Designing a minibinder against a MazG nucleotide pyrophosphohydrolase domain protein

The binder covers a largely helical surface of this MazG domain protein, where nonpolar side chains lie among charged ones, with loops at either end. Its own second and third helices face that surface. All structures and binding effects described here are inferred by computation, not observed.

Target: MEFKKTQKEVIRNAKSYGNKYKVKIDDEFAMLKLYEEVGELAQAYLVYKKKSRPEKYMSKEEVKKGIAKELADVVGVAMVLADALDIDLEEAIDKKWISKEWIKDR

Starting binder: GAAFARLRRLFADLKRPSKSEEQFRAKMMAFARQYGRVVLEYVASMLSGEGIGDEELEREFEQSLRWMKEAMKIYEERMAAYAEERARQ

Predicted starting complex, target first:
Amino acid sequence: MEFKKTQKEVIRNAKSYGNKYKVKIDDEFAMLKLYEEVGELAQAYLVYKKKSRPEKYMSKEEVKKGIAKELADVVGVAMVLADALDIDLEEAIDKKWISKEWIKDR
Amino acid sequence: GAAFARLRRLFADLKRPSKSEEQFRAKMMAFARQYGRVVLEYVASMLSGEGIGDEELEREFEQSLRWMKEAMKIYEERMAAYAEERARQ
């Protein structure tokens, strides 16, 4: 599935949530949601590093799946934010991380 | 610690009725900023090893995560109410 296609499906699901619960899915919402999800990712990461205690016993696979879940939340919210700000996220990623612009600026 | 105590105070303030949408937004932003600080300080403490085994620190962090989730629900509810109020005016 192409990046823009995946992003459109993420945004469709986010707007469906907004319609159902009467929540405006705008840039301010996405920024605040990103703060929430980063905190959850930090918890999952520290559990993986054995630097934080999990609420229950978790296998290595369960811990890794927890990180994957939180990473998906962070990326999904970033996609929603980009859409709310009318930013071509795929193009921004290409210019910053793929076209070696990142390496040239070092 | 002190960062958590400030977060608790800001959450309590966020839950109180606000005089205006502008005041509510300011409370939400202050809470979110402090939440970010609490998360960063926790991560740093745990990676350095200083916080490992500290039961109170673990409880504070878990509570901070819960408060952020609750704050988002409050934000959603109040922003919807403010939008409805604006439509009537």

Each round makes replacements in the parent, the best binder so far, and is judged against it.

1. Binder Met28 rests against target Leu32, while Tyr75 touches Leu32 and hydrogen-bonds to target Glu28. What does M28R+Y75K do? It ranks far worse, and the binder has no reliable placement. Two charges beside a leucine probably spoil a nonpolar contact, though neither is tested alone.

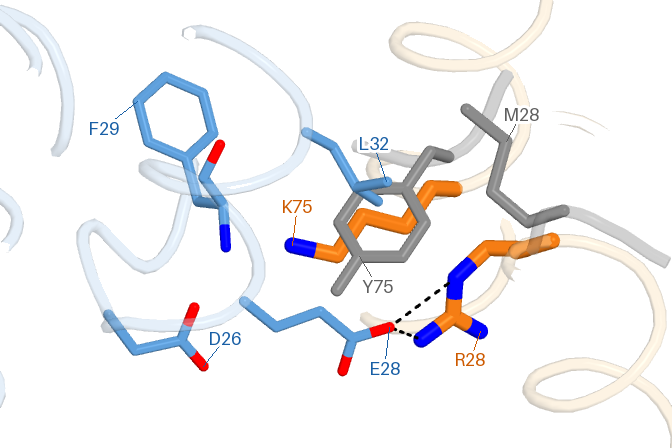
M28R+Y75K near target Glu28, Phe29 and Leu32, with old side chains gray, new ones orange and target residues blue. The close-ups each come from a single predicted structure, whose polar contacts are dashed; the text follows the consensus of the predictions, so the two can differ.

2. Binder Ala32 grazes target Leu32 and Tyr35, and the binder's own Tyr35 meets that tyrosine. Glu55 and Lys69 form salt bridges with target Arg53 and Glu40. How does A32L+Y35F+E55K+K69L fare? The calculation strongly disfavors it and finds no dependable complex. Lost charge pairs or crowding at position 32 could be responsible.

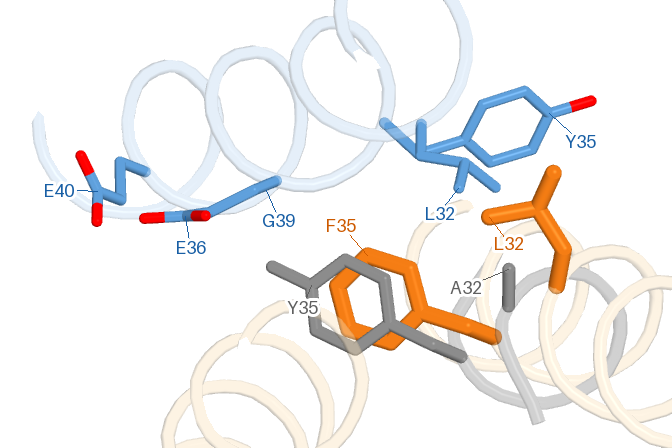
Y35F and A32L near target Leu32, Tyr35 and Glu36.

3. Binder Tyr35 lies against target Tyr35, and Val43 just reaches target Ala42 and Leu46. What follows from Y35S+V43I? The modelled interaction gets weaker. Ile43 settles against Ala42, but Ser35 has no lasting partner, suggesting that the lost ring outweighs the gain.

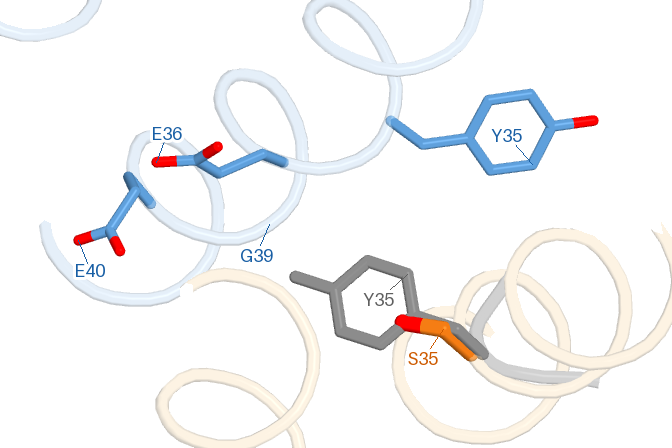
Y35S near target Tyr35, Glu36 and Gly39.

4. Binder Glu55 pairs with target Arg53, and Tyr75 covers target Glu28 and Leu32. What about E55K+Y75K? This is predicted to weaken binding greatly, leaving the binder's position uncertain. Lys55 may repel the arginine, and Lys75 cannot supply a ring's flat surface.

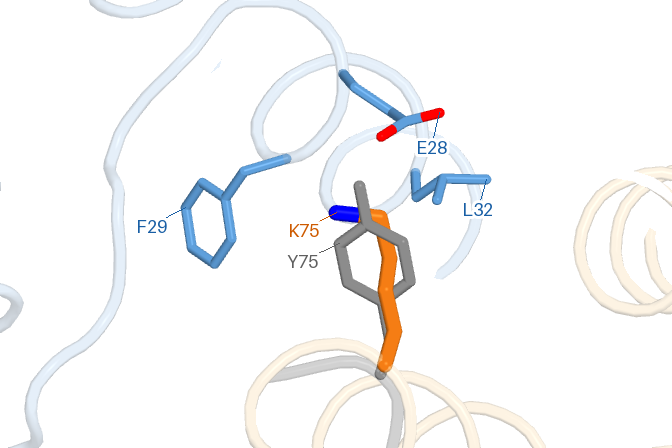
Y75K near target Glu28, Phe29 and Leu32.

5. Binder Met29 touches target Glu28 and Leu32. Does M29F make a difference? It ranks about level with the parent. Phe29 keeps both partners, while binder Tyr75 loses touch with Glu28. Either nonpolar side chain appears adequate here.

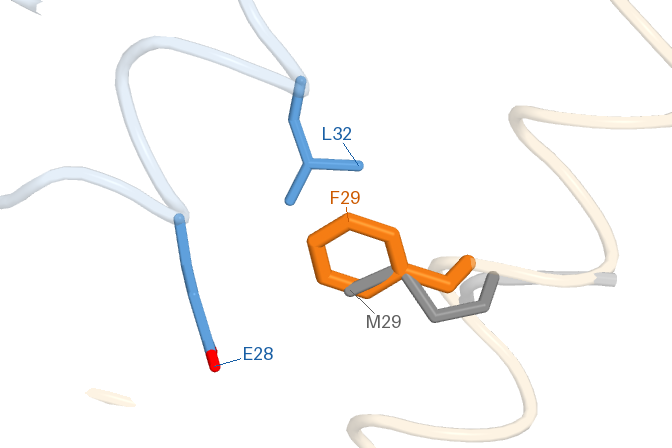
M29F near target Glu28 and Leu32.

6. Binder Glu55 and Tyr75 sit as before, Glu76 hydrogen-bonds to target Tyr17 beside Val23 and Phe29, and Ala80 brushes target Lys22. What comes of E55L+Y75D+E76W+A80W? It ranks far worse, with no trustworthy arrangement of the chains. Asp75 may repel target Glu28, but the lost salt bridge and bulky tryptophans are also suspects.

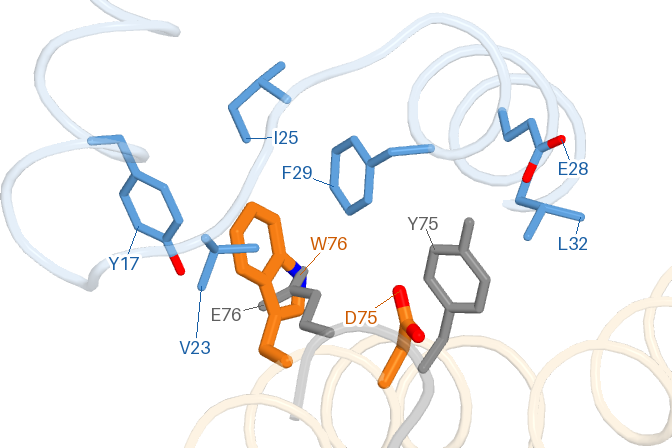
E76W and Y75D near target Tyr17, Val23, Glu28 and Phe29.

7. Binder Met46 contacts target Leu46 and Lys51. How is M46Q received? The modelled interaction is essentially unchanged. Gln46 retains only Leu46, and binder Glu58 loses its hydrogen bond to target Ser52, so these loop contacts seem dispensable.

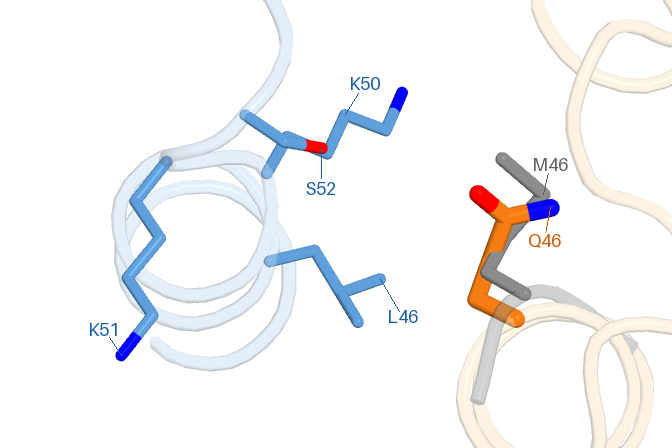
M46Q near target Leu46, Lys51 and Ser52.

8. Binder Gly36 is only just within reach of target Tyr35. What happens with G36M? The calculation favors it, and it becomes the parent. Met36 lies against target Tyr35 and Val38, probably filling space that glycine leaves empty. Binder Ala32 also closes on that tyrosine, and binder Tyr35 gains a hydrogen bond to the backbone of target Glu36.

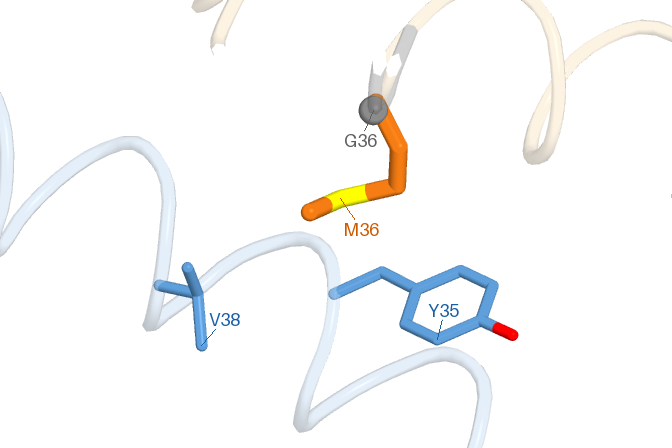
G36M near target Tyr35 and Val38.

9. In this parent, binder Met46 touches only target Leu46. Does M46Q behave differently now? The ranking again hardly moves, and the parent stays. Gln46 keeps the contact, presumably through its carbon stem, although binder Leu47 slips off Leu46.

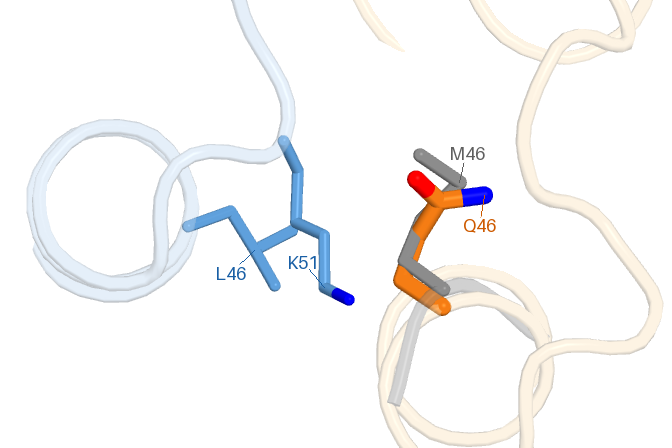
M46Q near target Leu46 and Lys51.

10. Binder Glu76 hydrogen-bonds to target Tyr17 and touches Val23 and Phe29. Where does E76I lead? Predicted binding is much the same. Ile76 contacts those residues and target Tyr21, so added nonpolar contact may offset the missing hydrogen bond.

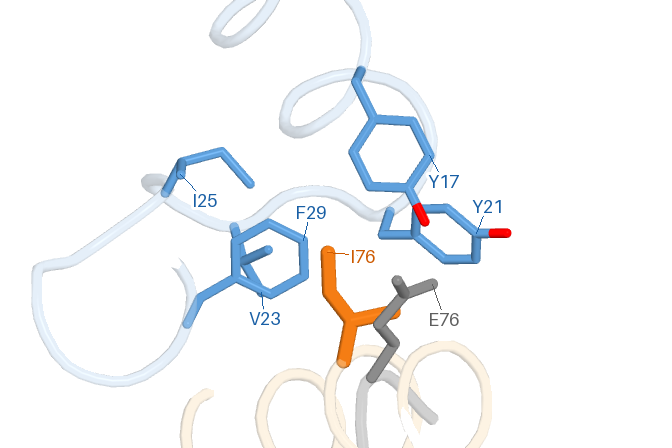
E76I near target Tyr17, Tyr21, Val23 and Phe29.

11. Binder Met29 meets target Glu28 and Leu32, Ala32 meets target Tyr35, Met46 meets target Leu46, and Leu40 has no regular partner. How does M29F+A32G+L40A+M46Q rank? It ranks better, and all four replacements pass into the parent. Phe29 keeps its partners, Gly32 eases off Tyr35, Ala40 stays clear, and Gln46 adds target Lys51. Binder Leu47 shifts to target Tyr45, and Glu58 pairs with target Arg53. Since M29F and M46Q were neutral alone, the smaller residues may let the helix reseat, but none is isolated.

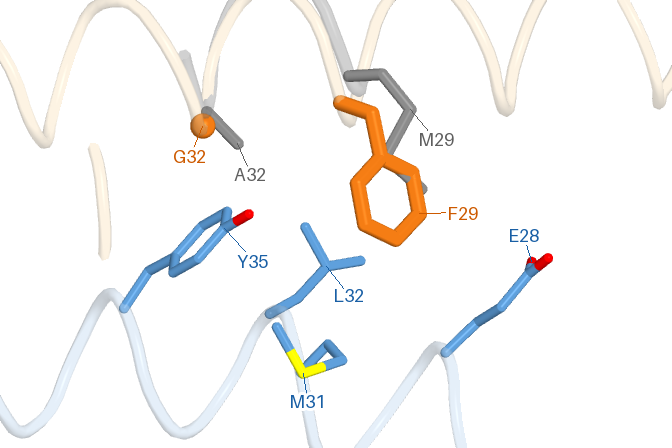
M29F and A32G near target Glu28, Leu32 and Tyr35.

12. Binder Met36 spans target Tyr35 and Val38. What is the effect of M36E? It is predicted to weaken binding. The glutamate keeps Tyr35 but loses Val38, and binder Tyr35 lets go of target Glu36. A charge apparently suits this nonpolar spot poorly.

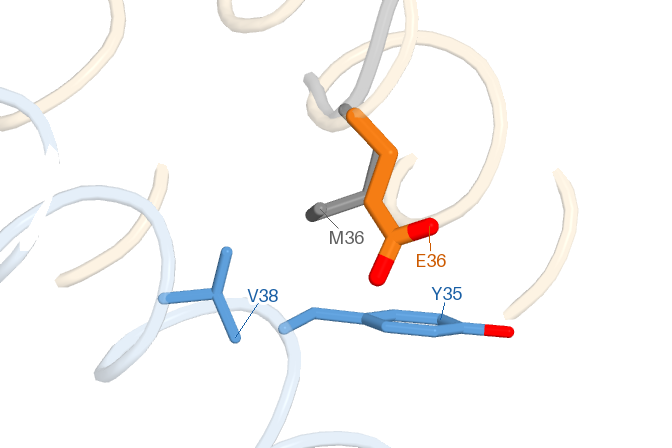
M36E near target Tyr35 and Val38.

13. Binder Gln46 contacts target Leu46 and Lys51. Does Q46R shift the balance? The calculation has no real preference. Arg46 keeps Leu46, and binder Leu47 picks up target Leu46 and Lys49. Methionine, glutamine and arginine all offer a flexible stem, which may be enough.

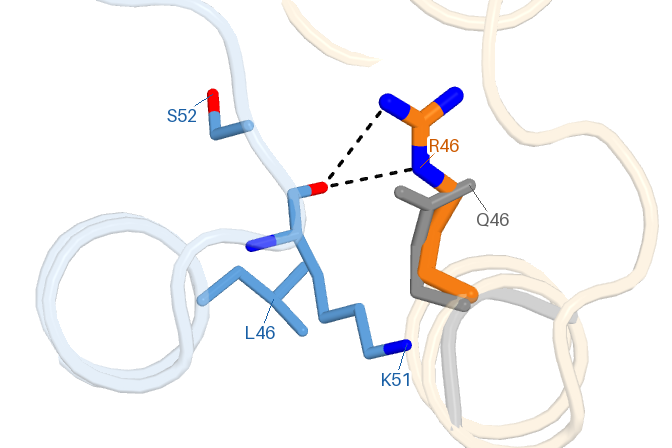
Q46R near target Leu46, Lys51 and Ser52.

14. Binder Arg25 pairs with target Glu28, Val43 skims target Ala42 and Leu46, and Glu55 and Glu62 now skim target Arg53. What does R25E+V43Q+E55Y+E62R bring? The modelled interaction gets weaker. Gln43 and Tyr55 draw closer to their partners, and Arg62 hydrogen-bonds to the Arg53 backbone. Glu25, however, faces the like-charged Glu28, which plausibly outweighs those gains.

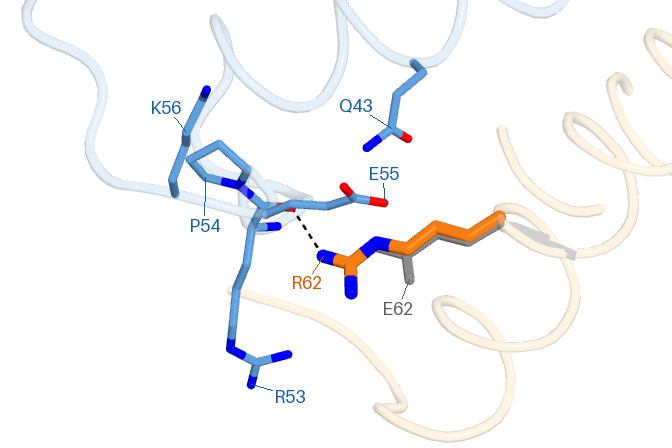
E62R near target Gln43, Arg53 and Glu55.

15. Binder Phe29 touches target Glu28 and Leu32, Glu58 pairs with target Arg53, Leu65 covers target Gly39 and Gln43, and Arg66 has no fixed partner. What results from F29L+E58D+L65M+R66P? The calculation disfavors it. Leu29 only grazes Leu32, Asp58 loses the arginine, and Met65 keeps just Gln43. Pro66 stays off the target but may distort the third helix, so several causes are possible.

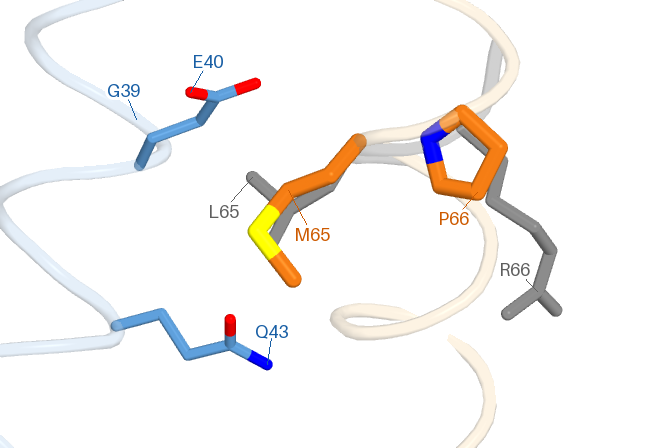
L65M and R66P near target Gly39, Glu40 and Gln43.

16. Binder Val43 lightly touches target Ala42 and Leu46, and Gln46 meets target Leu46 and Lys51. How does V43M+Q46W compare? It ranks worse. Met43 reaches target Ala42 and Tyr45, and Trp46 spreads over target Tyr45, Leu46 and Lys49, while binder Leu47 loses Tyr45. The added bulk may displace a neighbor more than it fills a gap.

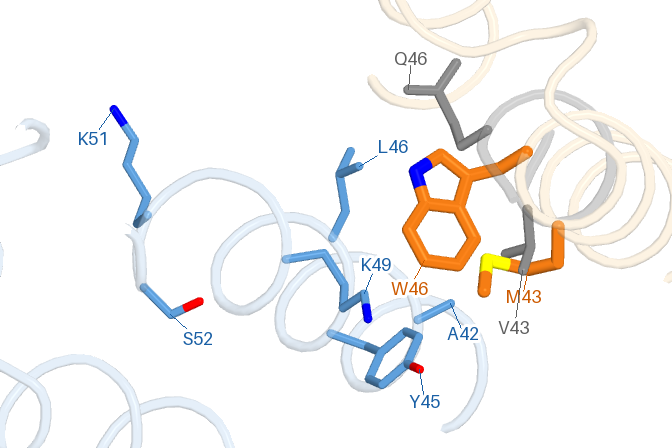
Q46W and V43M near target Ala42, Tyr45, Leu46 and Lys49.

17. Binder Tyr42 leans on target Leu46, and Lys69 forms salt bridges with target Glu36 and Glu40. What does Y42H+K69R do? The modelled interaction gets stronger, and both replacements are kept. His42 largely withdraws from Leu46, Arg69 lies along Glu36 while pairing with Glu40, and binder Leu47 gains target Lys49. Arginine's broad charged group may suit the acidic pair, but the contacts do not settle which replacement helps.

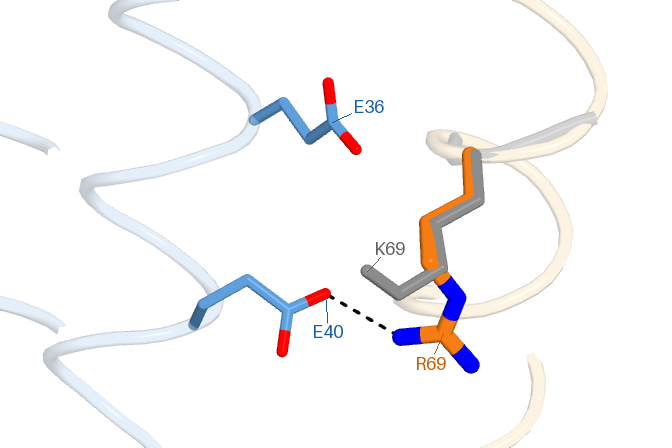
K69R near target Glu36 and Glu40.

18. Binder Tyr35 contacts target Tyr35, Glu36 and Gly39 and hydrogen-bonds to the Glu36 backbone, while Arg69 meets target Glu36 and Glu40. How does Y35H+R69K turn out? It is disfavored by the calculation. Lys69 preserves the arginine's contacts, whereas His35 only brushes the tyrosine's partners. The shorter ring is the likelier cause, though the reversal at 69 may contribute.

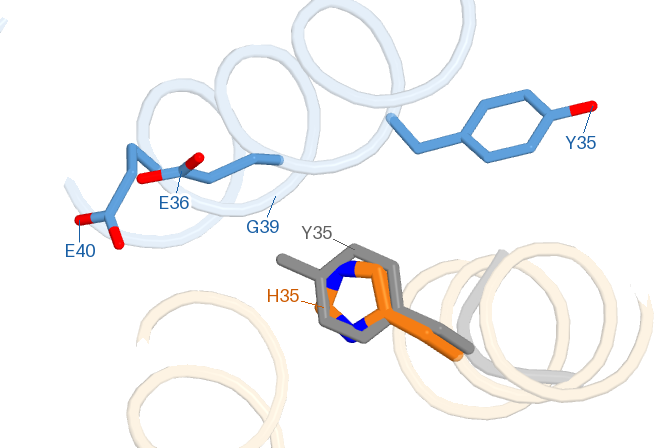
Y35H near target Tyr35, Glu36 and Gly39.

19. Binder Phe29 touches target Glu28 and Leu32, and Arg33 grazes target Tyr35. What follows from F29W+R33Y? The pair is predicted to weaken binding. Trp29 extends to target Met31 and Tyr35, while Tyr33 remains marginal. The contacts do not explain the decline.

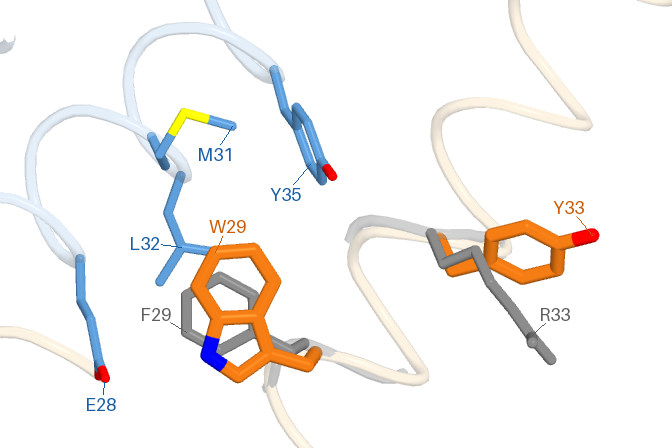
F29W and R33Y near target Glu28, Met31, Leu32 and Tyr35.

The best design comes from round 17 and carries M29F+A32G+G36M+L40A+Y42H+M46Q+K69R. It ranks far better than the start, and its interface is modelled with confidence.

Final binder: GAAFARLRRLFADLKRPSKSEEQFRAKMFAFGRQYMRVVAEHVASQLSGEGIGDEELEREFEQSLRWMREAMKIYEERMAAYAEERARQ

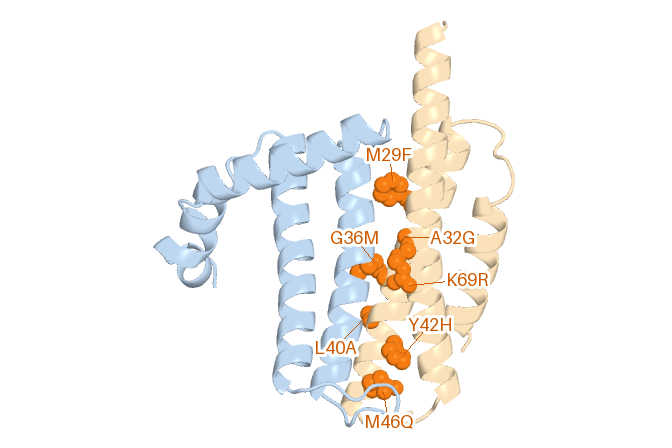
The final complex, with the target pale blue, the binder pale orange and side chains that differ from the start as orange spheres.

The predictions favor a nonpolar center along the target's helical face. Binder Met36 against target Tyr35 and Val38 is the one gain traced to a single replacement. Beside it, Tyr35 supplies both a ring and a hydrogen bond to the target backbone. Binder Met28, Phe29, Met72 and Tyr75 surround target Leu32, and Val39, Phe61 and Leu65 cover the stretch around target Gly39 and Gln43.

Along the flanks, the favored design has positive binder residues facing target acids: Arg25 with Glu28, and Arg69 with Glu40. Binder Glu58 finds a positive partner in the target loop, Lys50 in the final model. There is more freedom at binder position 46, which accepts methionine, glutamine or arginine, at 76, which accepts glutamate or isoleucine, and at 29, which accepts methionine or phenylalanine.

The predictions argue against glutamate at binder position 36. With less certainty, since these came in combinations, they also disfavor a charge at 75, an acid at 25, serine or histidine at 35, proline within the third helix, and tryptophan at 29 or 46, even where it touches more of the target.